Single-residue edits to a minibinder against a Bacillus helix-turn-helix protein

The starting design was a 68-residue minibinder that laid two helices against its target, a helix-turn-helix domain containing protein from Bacillus. All structures and effects on binding were computed, and none was measured.

Target sequence: MALQQGKYMKKSRRNLYIALEELDLVLDESEVIQLREMWDEDKDILEIAKELGRHQLEIAALIMDQADKNKIKLRPMGLGA

Starting design: SSWSAAERREAAELKRMLLDALARRRARILRRVREAGLPEVEEEVDAETRAKDARILRLFRRVFMGEQ

The two are predicted to dock like this:
């Protein structure tokens, strides 16, 4: 079996996405796709954070990034509708 | 917009977290400018960083506080 660090490094480096560079947020592209899917399903930020294993501020930053790039829509009811 | 009190409280808490993160990042940037011995550009770097932070905060208010 390959070293755990080598396995994580290989997976985590494949398709990196940098969201809101001002906040130094780096994600895997698959996480960004999952975020968009969950947001389109009207899931709230805390559920998305739990699913992706990330802090809610990181999810909020990603949502802001994706909204700014017109990749997701704004919600009429706010965060947790 | 029909945001509940709980949703508004959650957004306010996220805003405080965001402001703290931006302030820490701004302090790190200015520290690096001082350590590089570039005091003549410190004011310009601070102004630029604050302008970017303001843009992020406008995005936050639009996305999470129902403004605009």
């Amino acid at each position: 079996m390959a070293l755990q660090q080598g396995k994580y490094m290989k997976k985590s480096r494949r398709n990196l996405y940098i969201a809101l560079e001002e906040l130094d947020l780096v994600l895997d592209e698959s996480e960004v796709i999952q975020l968009r899917e969950m947001w389109d399903e009207d899931k709230d930020i805390l559920e998305i954070a739990k699913e992706l294993g990330r802090h809610q501020l990181e999810i909020a930053a990603l949502i802001m990034d994706q909204a700014d790039k017109n990749k997701i829509k704004l919600r009429p009811m706010g965060l947790g509708a | 917009s029909s945001w509940s009190a709980a949703e508004r409280r959650e957004a306010a808490e996220l805003k405080r977290m965001l402001l703290d993160a931006l302030a820490r990042r701004r302090a790190r940037i200015l520290r690096r400018v001082r350590e590089a011995g570039l005091p003549e550009v410190e004011e310009e770097v601070d102004a630029e960083t604050r302008a970017k932070d303001a843009r992020i905060l406008r995005l936050f208010r639009r996305v999470f506080m129902g403004e605009q």

On the binder's first helix, L14, M17, L18 and L22 covered a target surface that included L23, H55, Q56 and L57. On the second, L59, F60, V63 and F64 gathered around target M64 and its hydrophobic neighbours. Binder W3 and E10 reached the target's C-terminal loop, while binder arginines formed salt bridges with target D24 and D68.

In round 1, carrying A to T at position 11, the binder was predicted to bind better than the starting design. This first-helix alanine had only grazed target L79, and threonine kept no steady contact with the target. Binder E10, L14 and F64 also lost their packing against L79, so the contacts did not explain the gain. The variant became the current lead.

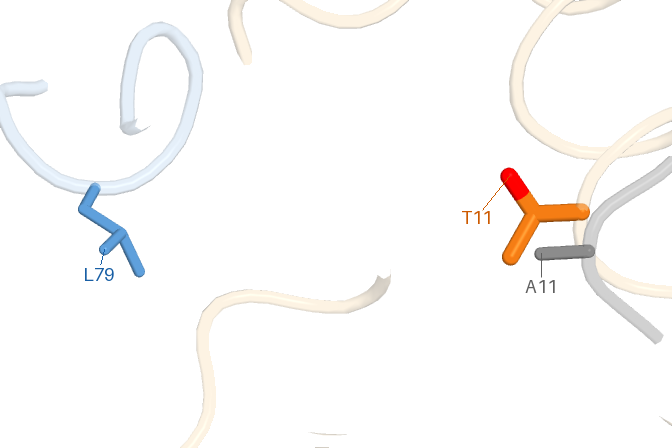
A to T at position 11 beside target L79, with the old side chain in gray, the new one in orange and the target residue in blue. Each close-up shows one of several predicted models, with close polar atoms joined by dashes; the discussion ignores those that don't recur across predictions.

According to the prediction for round 2, R to A at position 32 made the binder far worse at holding the target. This first-helix arginine had no stable target contact, yet the variant could not be placed reliably. An indirect role, perhaps in supporting the binder's fold, was possible. The edit was dropped.

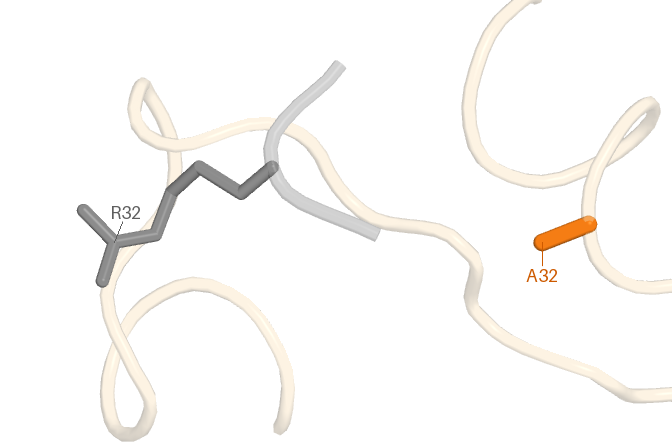
R to A at position 32, overlaid on the earlier pose, with no target residue near enough to draw.

Round 3 examined I to H at position 56, and predicted binding was greatly diminished. From the second helix, isoleucine had rested against target E22 and L23, whereas the histidine variant had no dependable pose. A polar ring was probably a poor substitute for a branched hydrocarbon there, and isoleucine stayed.

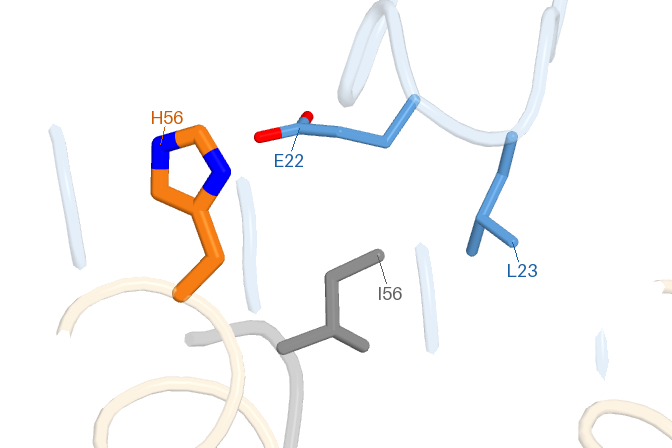
I to H at position 56, overlaid on the earlier pose, with target E22 and L23.

With E to R at position 10 in round 4, the binder was predicted to bind better than the current lead. Glutamate on the first helix had merely brushed target L46. Arginine formed a salt bridge with target D44 and packed against L46 and L79, suggesting that its positive tip and long stem suited an acid flanked by leucines. The pose shifted as well: binder E7 gained target M77, binder F64 exchanged target I45 for W39 and G78, and binder M17 left target Q56. The edit was carried forward alongside T11.

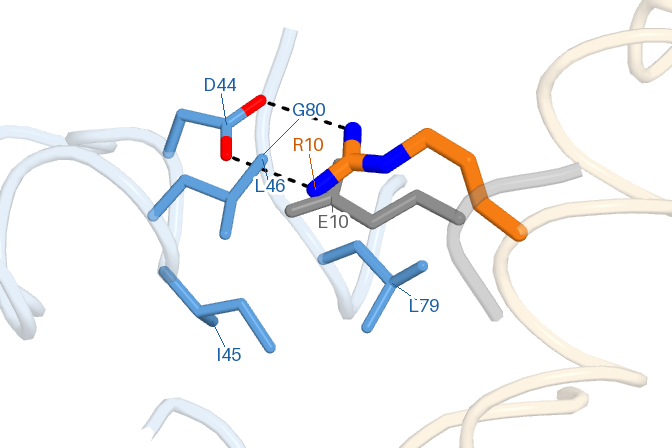
E to R at position 10, with target D44, I45, L46, L79 and G80.

In round 5, I to H at position 56, now made in the new lead, left the binder far worse at holding the target in the prediction. Isoleucine had been lying against target L20 and M64, and histidine again gave no trustworthy placement. The repeated loss pointed to a need for nonpolar packing here, and the edit was discarded.

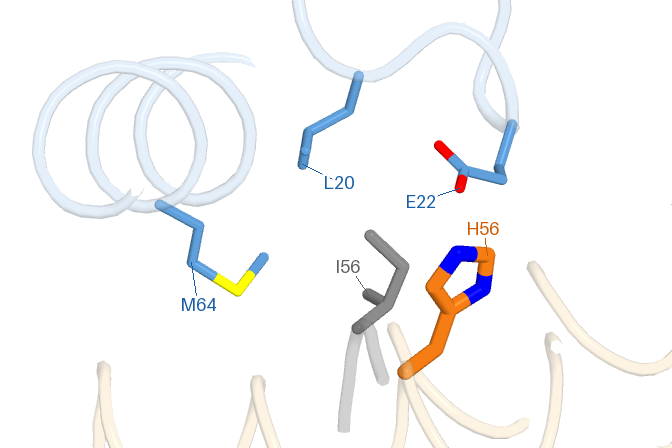
I to H at position 56, overlaid on the earlier pose, with target L20, E22 and M64.

Round 6 tested E to K at position 7, which enhanced computed binding. Near the start of the first helix, glutamate had touched target M77. Lysine kept that contact and added packing against target L79, a salt bridge with D44 and a hydrogen bond to the G80 backbone, although binder F64 lost target W39, M64 and L79. Removing a negative charge near D44 and engaging more of the target's loop could both have helped. This variant became the current lead.

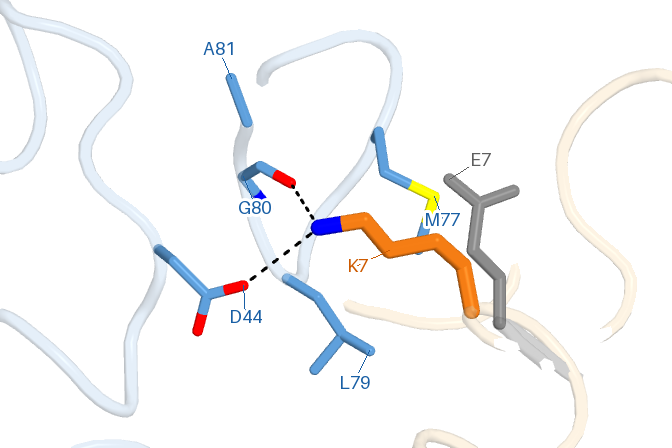
E to K at position 7, with target D44, M77, L79, G80 and A81.

Carrying F to L at position 64, the binder of round 7 was expected to bind far worse than the current lead. Phenylalanine, late in the second helix, had sat against target A60, I63 and G78, and no reliable pose emerged without it. Leucine is also hydrophobic, so the ring's size or flat shape seemed to matter. Phenylalanine was retained.

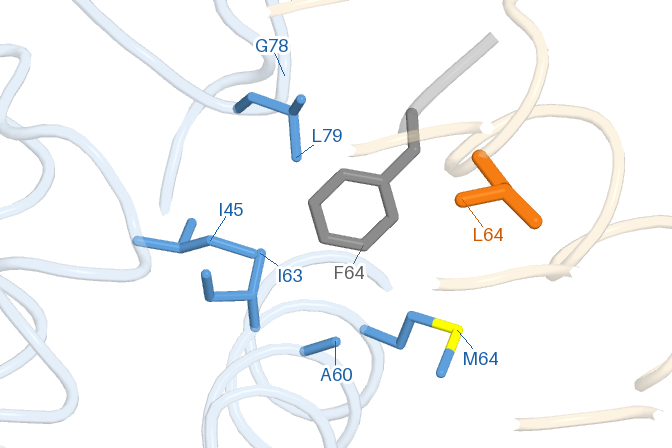
F to L at position 64, overlaid on the earlier pose, with target residues including A60, I63 and G78.

By the prediction for round 8, R to E at position 10 made the binder worse at holding the target. The reversion removed the salt bridge to target D44 and the packing against L46 and L79, and glutamate found no steady partner. The pose moved, with binder K7 losing target M77 and G80, and binder F64 trading target G78 for M64. This agreed with round 4, and arginine stayed.

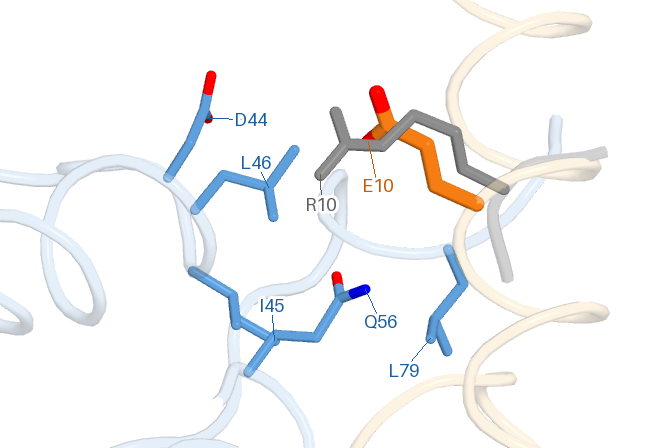
R to E at position 10, with target D44, I45, L46, Q56 and L79.

Round 9 examined V to I at position 63, and modelled binding fell sharply. Valine on the second helix had contacted target M64 and L74, and isoleucine kept both while adding A67. On the other helix, however, binder K7 lost its links to target D44, M77 and G80. The extra methylene may have altered how the binder sat, gaining a local contact at the cost of distant ones. The edit was not kept.

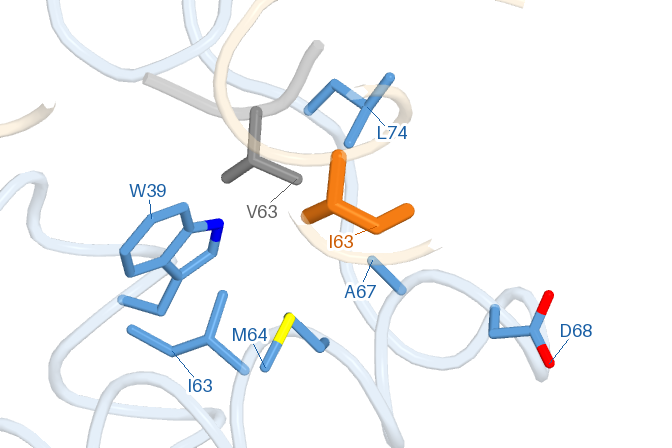
V to I at position 63, with target residues including M64, A67 and L74.

With R to A at position 10 in round 10, the binder was computed to bind worse than the current lead. Alanine kept none of arginine's contacts with target D44, L46 and L79. Binder W3 also lost target M77, and binder K7 lost target D44 and G80. Since alanine is uncharged, arginine appeared to offer more than relief from charge repulsion. The lead was unchanged.

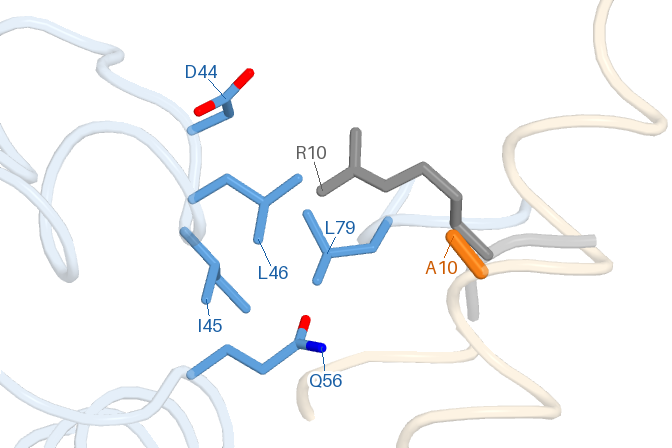
R to A at position 10, with target D44, I45, L46, Q56 and L79.

According to the prediction for round 11, K to Y at position 7 left the binder about as good at holding the target. Tyrosine gave up the salt bridge to target D44 but still lay against M77 and L79, and it hydrogen bonded to the backbone of G78 and L79 in place of G80. Binder F64 regained target M64 and L79. These contacts may have compensated for the lost charge pair, but lysine remained in the lead.

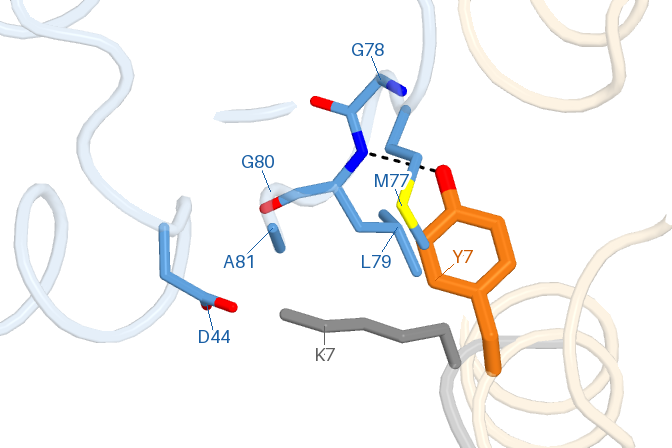
K to Y at position 7, with target D44 and M77 through A81.

Round 12 tested V to W at position 63, which greatly reduced predicted binding. Where valine had fitted against target M64 and L74, tryptophan yielded no credible arrangement of the complex. Together with round 9, this suggested little room for anything larger than valine, which was kept.

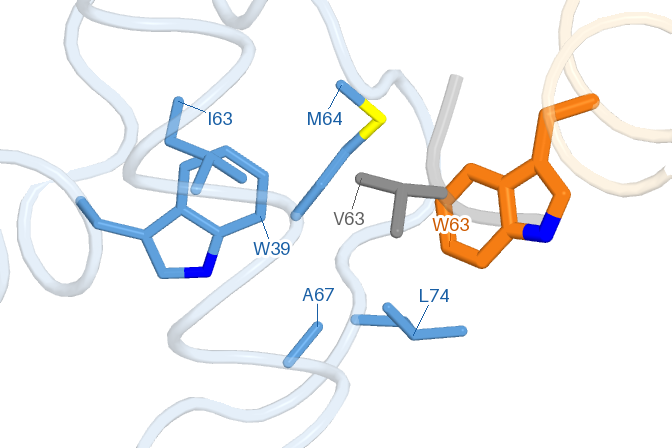
V to W at position 63, overlaid on the earlier pose, with target W39, I63, M64, A67 and L74.

Bearing F to V at position 60, the binder of round 13 was predicted to bind far worse than the current lead. This second-helix ring had leaned on target M64, and the variant's placement was uncertain. Aromatic rings pack well against methionine, and valine may have been too short or less suited to the helix. The edit was dropped.

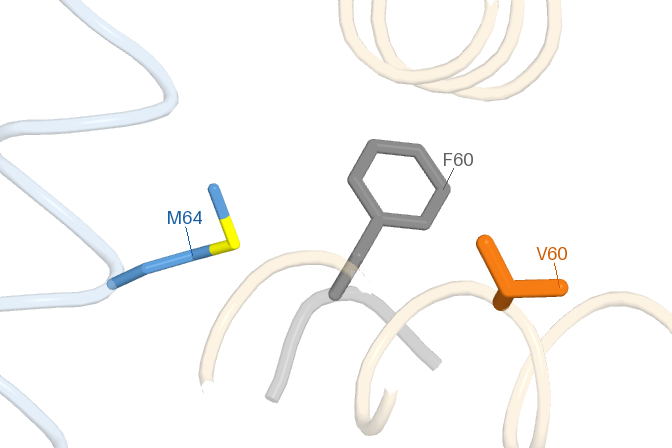
F to V at position 60, overlaid on the earlier pose, with target M64.

In the calculation for round 14, F to V at position 64 made the binder far worse at holding the target. Without the ring against target A60, I63 and G78, the binder again had no convincing pose. As with leucine, a smaller aliphatic group probably could not fill the site, and the lead stood.

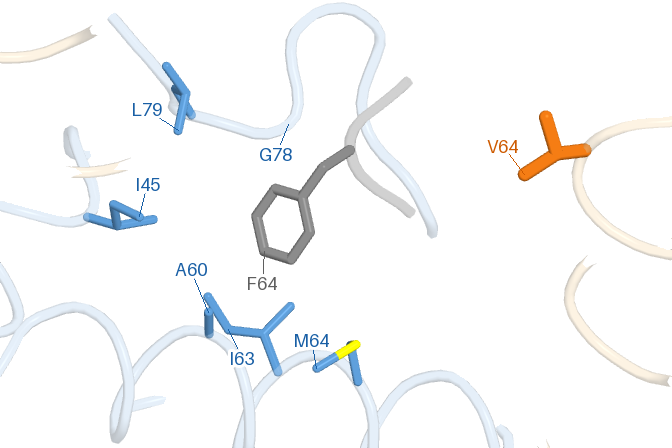
F to V at position 64, overlaid on the earlier pose, with target residues including A60, I63 and G78.

Round 15 examined R to D at position 10, and predicted binding was diminished. Aspartate made no lasting contact where arginine had engaged target D44, L46 and L79. Binder W3 and K7 both lost target M77, and K7 also lost its bond to target G80. A short acid presumably had neither the reach nor the charge for this site, so arginine was retained.

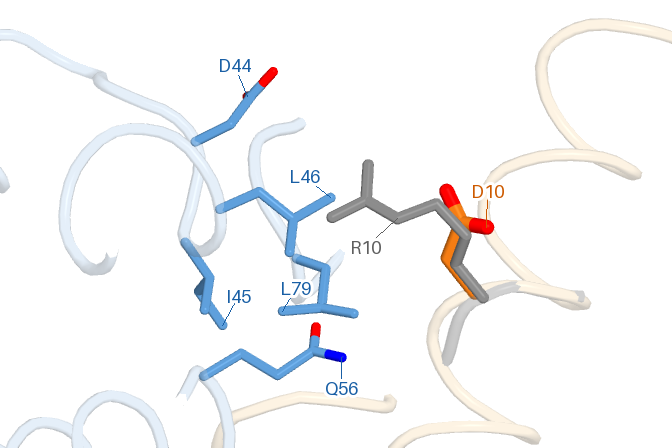
R to D at position 10, with target D44, I45, L46, Q56 and L79.

Carrying L to I at position 59 in round 16, the binder was expected to bind much like the current lead. Either side chain reached target M64 and D68 from the second helix, so this site seemed to tolerate different branching at the same size. Leucine stayed.

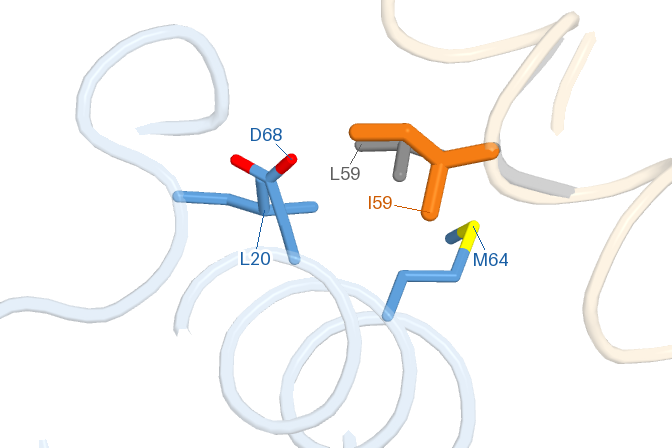
L to I at position 59, with target L20, M64 and D68.

According to the prediction for round 17, L to K at position 14 made the binder far worse at holding the target. Leucine on the first helix had nestled against target Q56, L57 and A60, while the lysine variant could not be positioned with confidence. Burying a charge against this uncharged patch was a likely cost, and the edit was discarded.

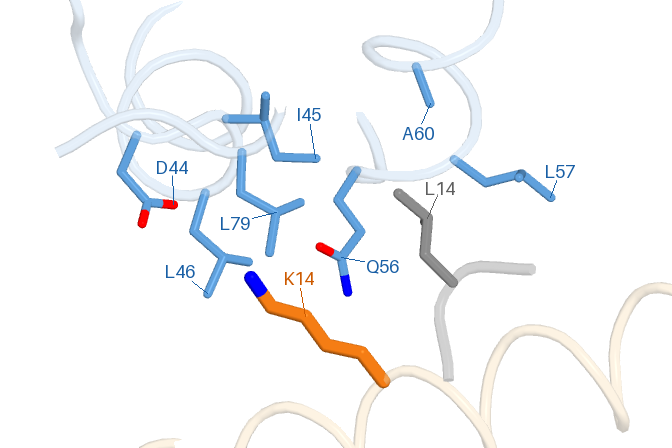
L to K at position 14, overlaid on the earlier pose, with target residues including Q56, L57 and A60.

The best design overall came from round 6 and combined A to T at position 11, E to R at position 10 and E to K at position 7. It was predicted to bind far better than the starting design, with a confidently modelled interface.

Final design: SSWSAAKRRRTAELKRMLLDALARRRARILRRVREAGLPEVEEEVDAETRAKDARILRLFRRVFMGEQ

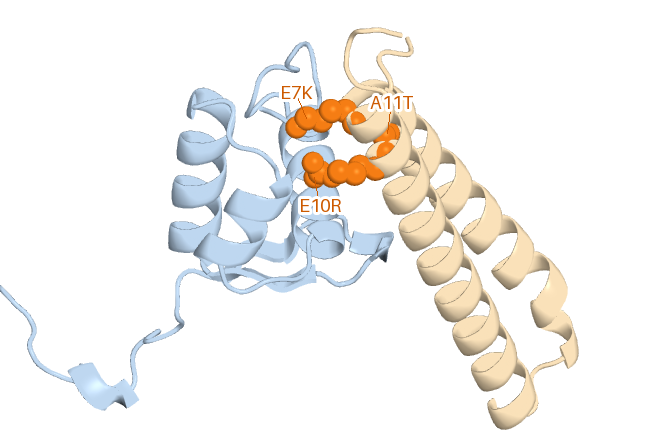
The whole final complex, with the target in pale blue, the binder in pale orange and the side chains that differ from the start as orange spheres.

Against this target, the predictions favored a closely fitted hydrophobic face over target L57, A60, I63, M64 and L74. On the binder, that meant leucine at 14, isoleucine at 56, leucine or isoleucine at 59, phenylalanine at 60 and 64, and a compact valine at 63. Beside this face, they favored arginine at 10 to reach target D44 and the nearby leucines, and lysine or tyrosine at 7 to pack and hydrogen bond along the target's C-terminal loop. Threonine at 11 and arginine at 32 were preferred to alanine for reasons the contacts did not reveal. The predictions argued against acids at binder positions 7 and 10, alanine at 10, lysine at 14, histidine at 56, added bulk at 63, and smaller aliphatic side chains in place of the rings at 60 and 64.